# Shaping an antibody to fit arsenate reductase

The target is a glutaredoxin-coupled arsenate reductase from Alphaproteobacteria, and the binder is an antibody Fv.

Target sequence: MIIIYHNNRCSKSRHCLDLLKESKSDYKIIEYLKDELSTYAIKDIINKLEGNIKDVIRVNEKEIKGLKVDLENKDAIVDMISMYKICLQRPIIYVNKKYVICRPPEKVLQFIKK

Starting antibody: VH: QVQLKESGPGLVAPSQSLSITCTVSGFSLTEYVVNWVRQPPGKGLEWLGMIGPSGLTGYNSALKSRLSISKDNSKSQVFLKMNSLHTDDTARYYCARMDNYPLAYWGQGTTLTVSS VL: DIQMTQSPASLSASVGETVTITCRASGNVYGDVAWYQQKQGKSPQLLVYYASNLADGVPSRFSGSGSGTQYSLKINSLQPEDFGSYYCQHSLLPEFTFGGGTKLEIK

Folding the sequences together gives this model.
């Protein structure tokens, strides 16, 4: 089971989802801007992320650039996403007990059933 | 059951400081963002600021130099402090829990009057 | 910061009518808009979140819509209990901003 944290307004998120739909893998979609994204879920993403935790924040958002948030601090990242869910980088997949930011979207191909 | 209740001094003189307490129950302050909002008599809602699960704060930029939001997780209390009060700070002050996106749960509010 | 211009400031309508309240953002808010009802003497109550999702317990005669910079709250078949004030809000950092409000009076 692959879980995708998806934003349908994002082309890379749609592309990643399309690759999942074309695969033989079972998947579940979470539209995190419309559905539930609890603080527990945010903490889980950060604690099990493959790669650098600061990459979960979309640093190019105008509103983010005006904030002096310590992106090396897990707690600050959790608070930031809890306050402003649109700043969560997407798409993110949960697979093999870890979270992966699928940028580029084709990164998902490493995890689908062959 | 989620509840928030504001308590404050009611009446304060100009130039003094305000402290309002929001006491919460039915949820943990380590899991939710809490916001402060005020409403002057006969006027609209004004967002003041917020505090996140780990204590990151955000403030209304027009009021930021006079505001401080803090909390005590073990007491389930959030604190709003405001310095250098003006009569224009007369309002009903609310705390509200942020649920997913919006302010889903509000306290009943407490009235602050700033008068000589 | 993004400002929310709400219109009309006041509105009178009869029971059974349909009313629409609008909110214009000074920049794109990406659907991050909520609507609140405040009855006289009471705390605000959430009606709509993320532009179009009804909060639990809100009657289906309420609906939200919009995208980009333009958002609307529609009340079909107005009821006596719908009397009160209505506010839009965006939740885009660095500040959350309310619209100026709409006072709905039943005529």
């Amino acid at each position: 089971m692959i879980i995708i944290y998806h934003n349908n307004r994002c082309s890379k998120s749609r592309h990643c989802l399309d690759l999942l739909k074309e695969s033989k893998s079972d998947y579940k979609i979470i539209e995190y801007l419309k559905d539930e994204l609890s603080t527990y879920a945010i903490k889980d993403i950060i604690n099990k992320l493959e790669g650098n935790i600061k990459d979960v924040i979309r640093v190019n958002e105008k509103e983010i650039k005006g904030l002096k948030v310590d992106l090396e601090n897990k707690d600050a990242i959790v608070d930031m996403i809890s306050m402003y869910k649109i700043c969560l980088q997407r798409p993110i997949i949960y697979v093999n007990k870890k979270y992966v930011i699928c940028r580029p979207p084709e990164k998902v191909l490493q995890f689908i059933k062959k | 059951q989620v509840q928030l209740k504001e308590s404050g001094p009611g009446l304060v003189a100009p130039s003094q400081s305000l402290s309002i307490t929001c006491t919460v129950s039915g949820f943990s302050l380590t899991e939710y963002v809490v916001n402060w909002v005020r409403q002057p008599p006969g006027k609209g809602l004004e967002w003041l600021g917020m505090i996140g699960p780990s204590g990151l704060t955000g403030y209304n930029s027009a009021l930021k130099s006079r505001l401080s939001i803090s909390k005590d997780n073990s007491k389930s209390q959030v604190f709003l402090k405001m310095n250098s009060l003006h009569t224009d700070d007369t309002a009903r002050y609310y705390c509200a829990r942020m649920d997913n996106y919006p302010l889903a749960y509000w306290g009943q509010g407490t009235t602050l009057t700033v008068s000589s | 910061d993004i400002q929310m211009t709400q219109s009309p400031a006041s509105l009178s309508a009869s029971v059974g009518e349909t009313v629409t309240i609008t909110c214009r953002a000074s920049g794109n808010v990406y659907g991050d808009v909520a609507w609140y009802q405040q009855k006289q003497g009471k705390s605000p109550q959430l009606l709509v979140y993320y532009a179009s999702n009804l909060a639990d317990g809100v009657p289906s005669r309420f609906s939200g819509s919009g995208s980009g910079t333009q958002y609307s709250l529609k009340i079909n078949s107005l009821q006596p209990e719908d009397f009160g004030s209505y506010y839009c809000q965006h939740s885009l950092l660095p500040e959350f901003t309310f619209g100026g409000g709409t006072k709905l009076e039943i005529k």

The site spans helices and loops. The antibody's heavy chain sits mainly against target Asp79, Ser82 and Met83, while its light chain reaches target Arg9, Lys34, Glu63 and Tyr84. Numbering is sequential along each chain.

All structures and binding effects here are computed, not measured. Each trial is compared with the template, the best design so far.

## Trial 1: Light Ser91Arg

After light Ser91Arg, predicted affinity is higher. Neither side chain makes steady contact with the target. However, light Tyr49 gains packing and a backbone hydrogen bond at target Lys34, and light Tyr50 meets target Arg9, suggesting an indirect effect. Arg91 joins the template.

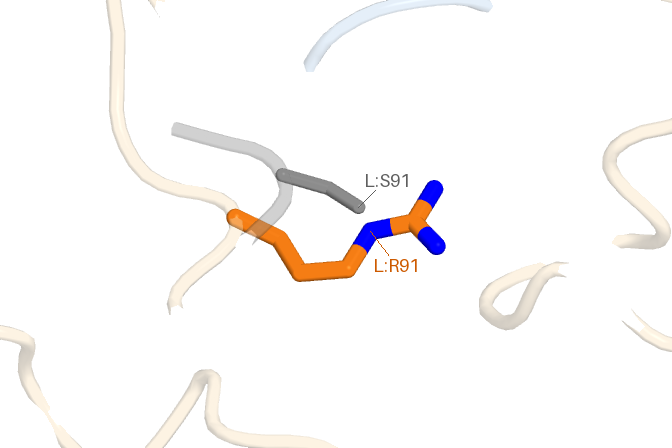
Light Ser91Arg, with the old side chain gray and the new one orange; target residues, blue in other close-ups, are too distant to appear. In every panel, a dashed line is a polar contact in that particular model; only those that persist from model to model count as bonds in the text.

## Trial 2: Heavy Ser54Ala

On this prediction, heavy Ser54Ala would leave binding about the same. Alanine loses serine's side-chain hydrogen bond to target Asp79 but keeps the backbone bond and the packing against target Asp75. The hydroxyl seems dispensable. The template is unchanged.

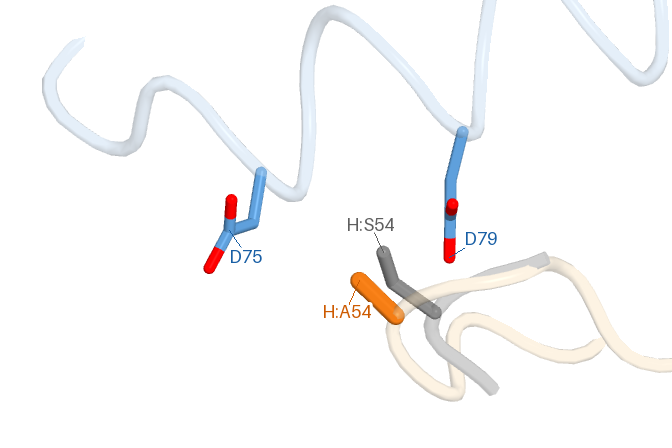
Heavy Ser54Ala beside target Asp75 and Asp79.

## Trial 3: Light Asn53Val

Against the target, light Asn53Val makes for an essentially unchanged binder in the model. Both residues lie against target Lys34, so this contact apparently does not need an amide. Asn53 stays.

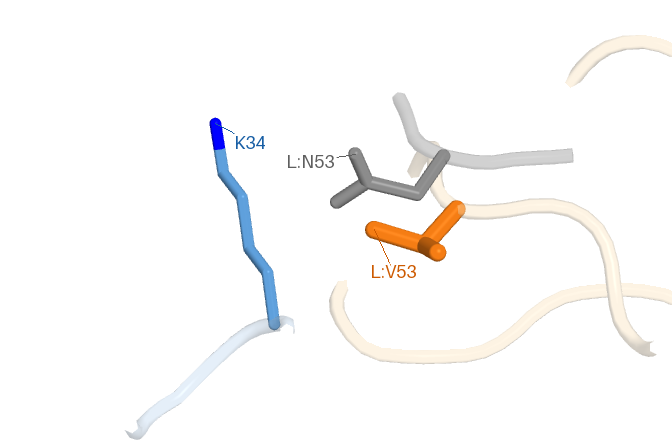
Light Asn53Val beside target Lys34.

## Trial 4: Heavy Ser54Ala and light Phe96Trp

The heavy Ser54Ala and light Phe96Trp substitutions are predicted to spare affinity. Ala54 again keeps its backbone bond to target Asp79. Light Phe96 packs against target Tyr84, whereas the larger tryptophan only grazes Tyr84 and Met83. Neither substitution is kept.

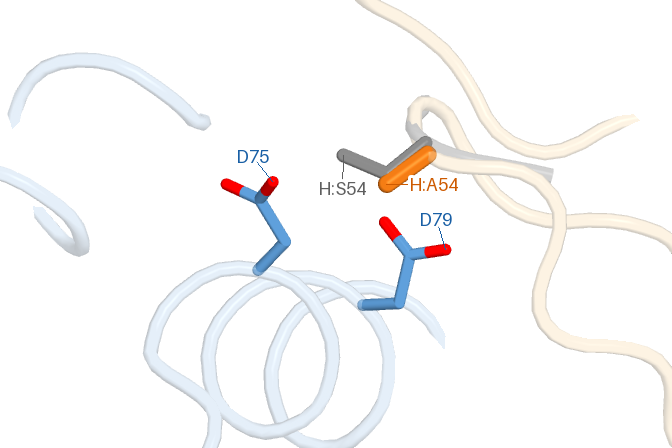
Heavy Ser54Ala with target Asp75 and Asp79.

## Trial 5: Heavy Ser54Phe

After heavy Ser54Phe, computed affinity is higher. Phenylalanine keeps the backbone bond to target Asp79 and spreads across target Lys43, Asp75, Val78 and Asp79. Even charged residues offer hydrocarbon surface, and covering it probably outweighs the lost hydroxyl. Heavy Asn100 also gains a hydrogen bond to target Lys85. Phe54 is carried forward.

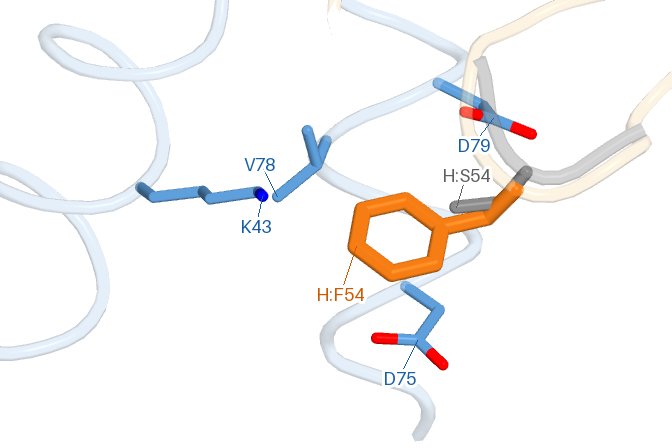
Heavy Ser54Phe among target Lys43, Asp75, Val78 and Asp79.

## Trial 6: Heavy Thr30Glu and Leu56Ile

On this prediction, heavy Thr30Glu with Leu56Ile would weaken binding. Position 30 still only brushes target Thr39, and Ile56 keeps leucine's contacts with target Asp79 and Met83. Elsewhere, heavy Asn100 loses its bond to target Lys85, and light Leu93 leaves target Glu63 and Cys87. Neither substitution can be singled out, and both are dropped.

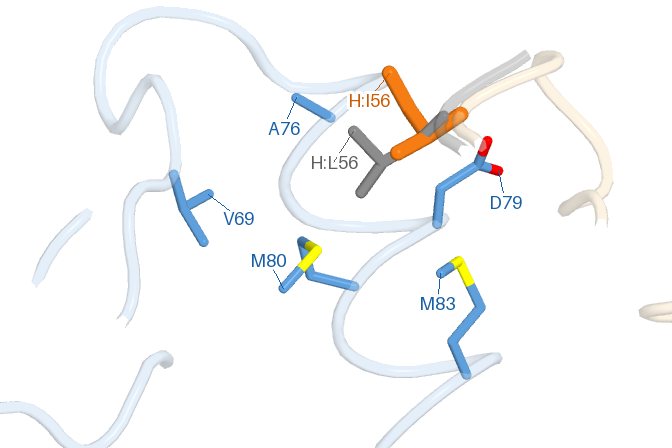
Heavy Leu56Ile near target Val69, Ala76, Asp79, Met80 and Met83.

## Trial 7: Light Leu93Arg

Against the target, light Leu93Arg is predicted to make a comparable binder. Leucine touches target Glu63, Ile64, Leu67, Tyr84 and Cys87. Arginine trades that largely nonpolar patch for packing against Lys62 and Glu63, without forming a salt bridge. Leu93 stays.

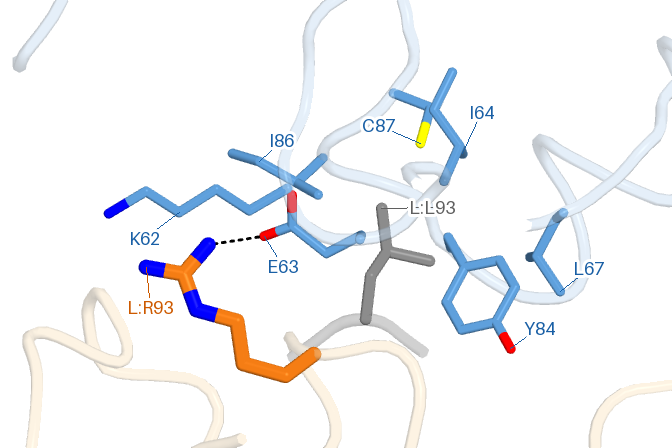
Light Leu93Arg near target Lys62, Glu63, Leu67 and Tyr84.

## Trial 8: Light Leu92Ile

The light Leu92Ile substitution leaves modelled affinity about level. Isoleucine settles against target Glu63, which leucine only skims, but nonpolar contact with this acidic residue seems to add little. The template keeps leucine.

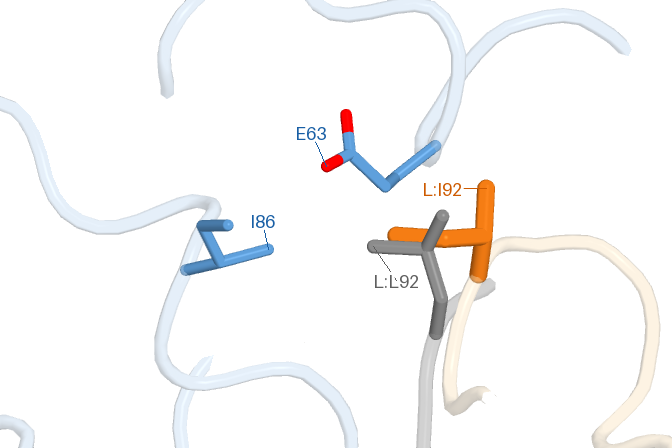
Light Leu92Ile beside target Glu63 and Ile86.

## Trial 9: Heavy Gly52Pro

After heavy Gly52Pro, predicted affinity is far lower. Glycine lightly touches target Asp79 and Met83; with proline, the complex cannot be placed reliably, so there are no contacts to compare. A rigid proline directly before heavy Pro53 may distort the loop that binds Asp79. It is discarded.

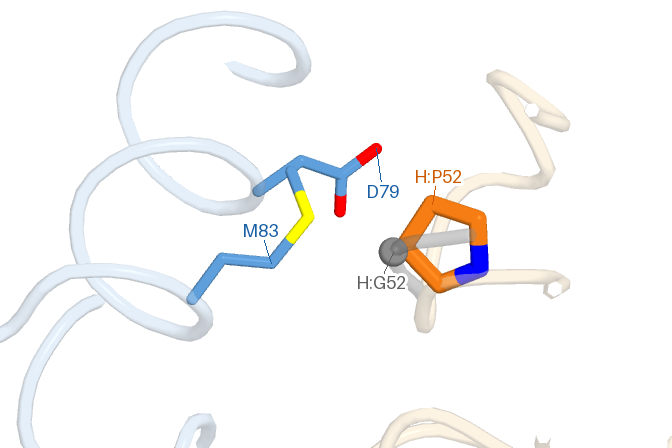
Heavy Gly52Pro with target Asp79 and Met83.

## Trial 10: Light Leu93Val

On this prediction, light Leu93Val would make little difference to binding. The shorter valine holds target Glu63 and Tyr84 but gives up Ile64, Leu67 and Cys87. As with arginine, losing those contacts appears to cost little. The template stands.

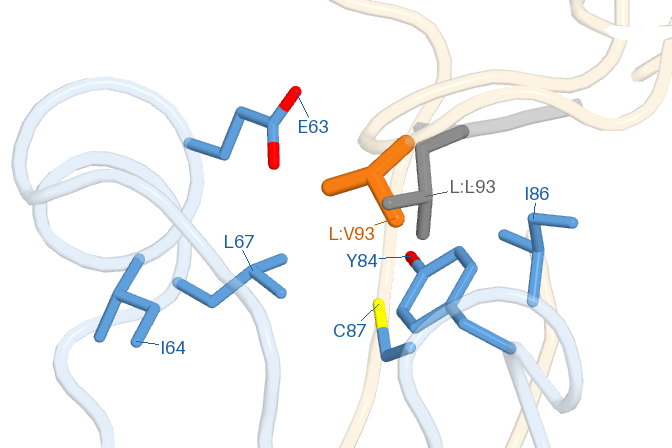
Light Leu93Val near target Glu63, Ile64, Leu67, Tyr84 and Cys87.

## Trial 11: Heavy Phe54Ile

Against the target, heavy Phe54Ile makes for a much worse binder in the model. Isoleucine retains target Asp75 and Asp79 but misses Lys43 and Val78, and heavy Asn100 loses its bond to target Lys85. Being hydrophobic is apparently not enough without the ring's reach. Phe54 remains.

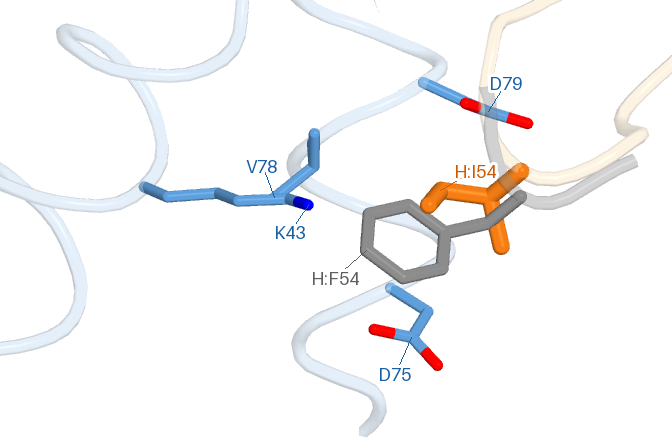
Heavy Phe54Ile among target Lys43, Asp75, Val78 and Asp79.

## Trial 12: Heavy Gly52Ala and light Tyr30Glu

The heavy Gly52Ala and light Tyr30Glu substitutions are predicted to boost affinity. Alanine's methyl group turns glycine's glancing contact into packing against target Asp79 and Met83. Light Tyr30 only grazes target Arg9, Glu63 and Ile86, whereas glutamate forms a salt bridge with target Arg58 and rests against Ile86. Light Tyr50 and Gly66 also gain hydrogen bonds to target Asn7 and Arg9, respectively.

Better filling and charge pairing are both plausible causes, and this trial cannot separate them. Both substitutions enter the template.

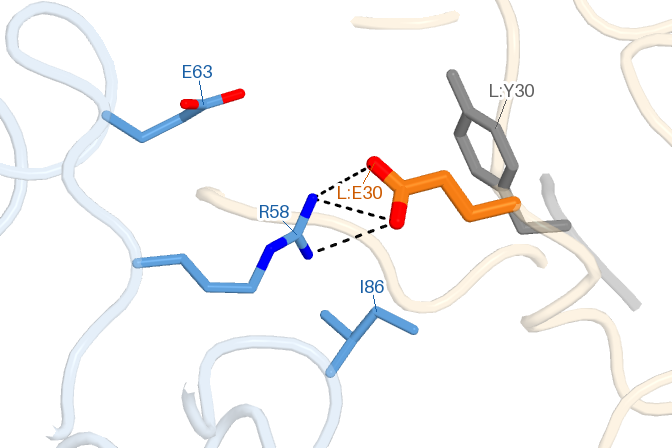
Light Tyr30Glu near target Arg58, Glu63 and Ile86.

## Trial 13: Heavy Phe54Ile

After heavy Phe54Ile on the updated template, computed affinity is again far lower. This time isoleucine reaches target Val78, yet still misses Lys43. That points to the contact with Lys43, or the ring's flat shape, as what matters. Phe54 is retained.

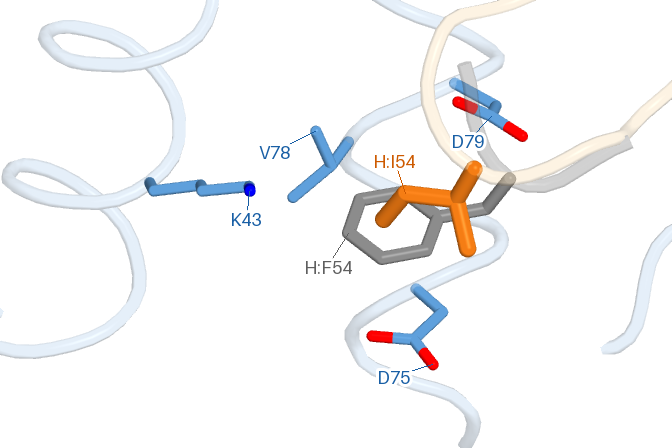
Heavy Phe54Ile with target Lys43, Asp75, Val78 and Asp79.

## Trial 14: Heavy Glu31Asp

On this prediction, heavy Glu31Asp would leave binding much as it is. The hydrogen bond to target Thr39 comes from the antibody's backbone, which probably explains why a shorter side chain is tolerated. Glu31 stays.

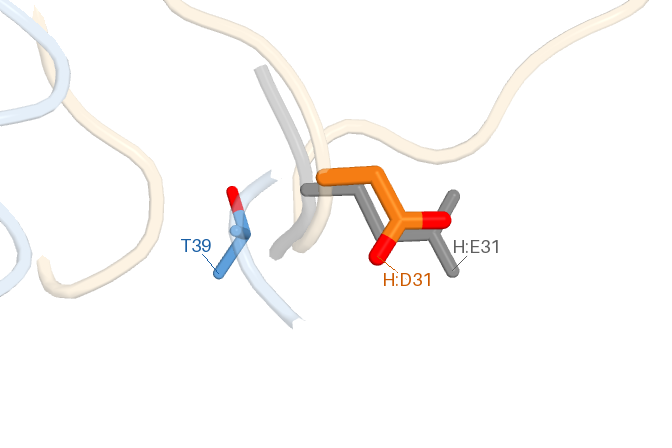
Heavy Glu31Asp beside target Thr39.

## Trial 15: Light Asp32Ser

Against the target, light Asp32Ser is expected to make a similar binder. Both residues sit at the fringe of target Ile86, and the negative charge appears to contribute little. The substitution is not kept.

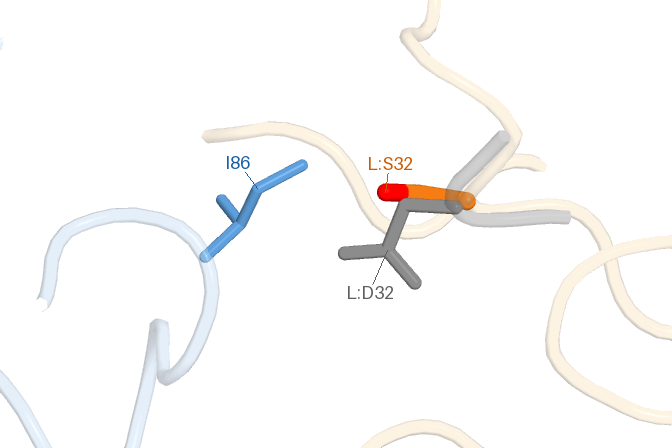
Light Asp32Ser beside target Ile86.

## Trial 16: Light Pro94Trp

The light Pro94Trp substitution compromises predicted affinity. Tryptophan packs against target Glu63, Ile64, Leu67 and Met80, but proline's backbone hydrogen bond to target Tyr84 disappears. The extra surface may not repay that bond and the loop shape proline imposes. Pro94 remains.

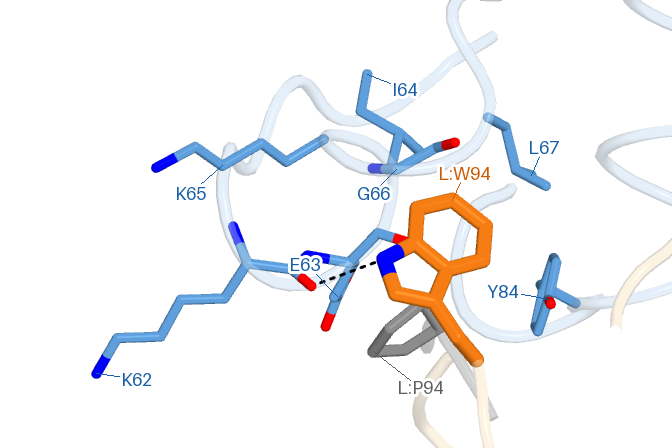
Light Pro94Trp near target Glu63, Ile64, Leu67 and Tyr84.

## Trial 17: Heavy Phe54Ile and Leu56Gln

After heavy Phe54Ile with Leu56Gln, predicted affinity is lower. Ile54 again misses target Lys43. The polar Gln56 keeps target Asp79 and Met83 but loses leucine's contacts with Val69 and Met80. The drop is milder than with Phe54Ile alone, which the contacts do not explain, so glutamine cannot be assumed harmful. Neither is kept.

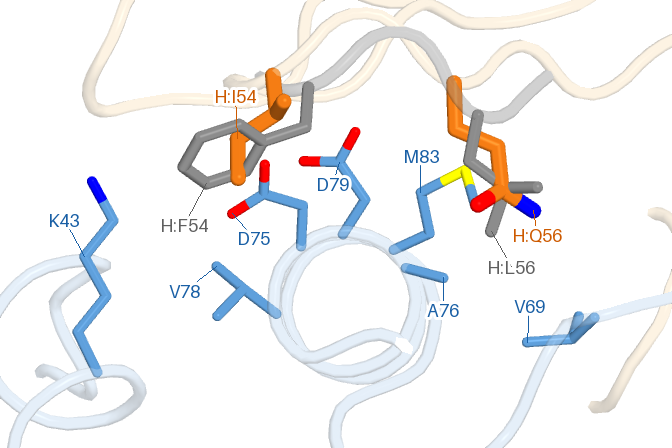
Heavy Phe54Ile and Leu56Gln near target Lys43, Val69, Val78, Asp79 and Met83.

## The final design

The best design is the template from trial 12, carrying heavy Gly52Ala and Ser54Phe with light Tyr30Glu and Ser91Arg. It is predicted to bind far better than the start, and its modelled interface is confident.

Final antibody: VH: QVQLKESGPGLVAPSQSLSITCTVSGFSLTEYVVNWVRQPPGKGLEWLGMIAPFGLTGYNSALKSRLSISKDNSKSQVFLKMNSLHTDDTARYYCARMDNYPLAYWGQGTTLTVSS VL: DIQMTQSPASLSASVGETVTITCRASGNVEGDVAWYQQKQGKSPQLLVYYASNLADGVPSRFSGSGSGTQYSLKINSLQPEDFGSYYCQHRLLPEFTFGGGTKLEIK

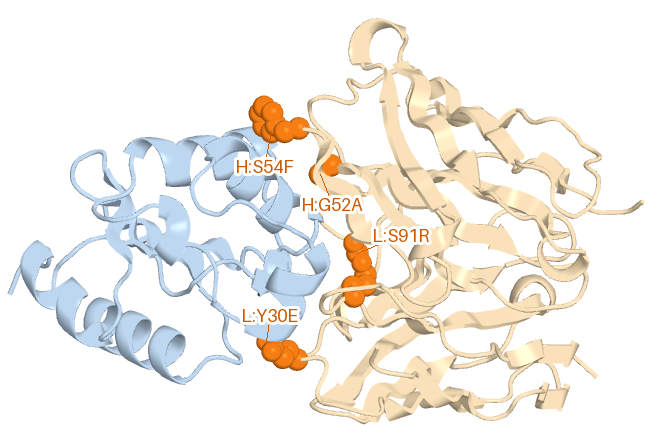
The final complex, with the target pale blue, the antibody pale orange and the substituted side chains as orange spheres.

## What this target wants

The predictions favor a heavy CDR2 loop fitted closely to the helix bearing target Asp79 and Met83. Heavy positions 54 to 56 bind Asp79 through their backbone. Position 54 does best with phenylalanine, whose ring reaches target Lys43, while position 52 accommodates a small alanine. Heavy Val33, Met50, Leu56 and Met98 surround target Met83 with nonpolar side chains.

On the light chain, the predictions favor arginine at 91, apparently acting indirectly, and proline at 94, bonded to target Tyr84. Glutamate at 30 pairs with target Arg58, though its gain is seen only alongside heavy Ala52. Light Tyr49 and Tyr50 hold the target's loops at Lys34, Asn7 and Arg9.

Heavy 31 and light 32, 53, 92 and 93 tolerate the substitutions tried. The predictions argue against proline at heavy 52, isoleucine at heavy 54, tryptophan at light 94, and heavy Glu30 combined with Ile56.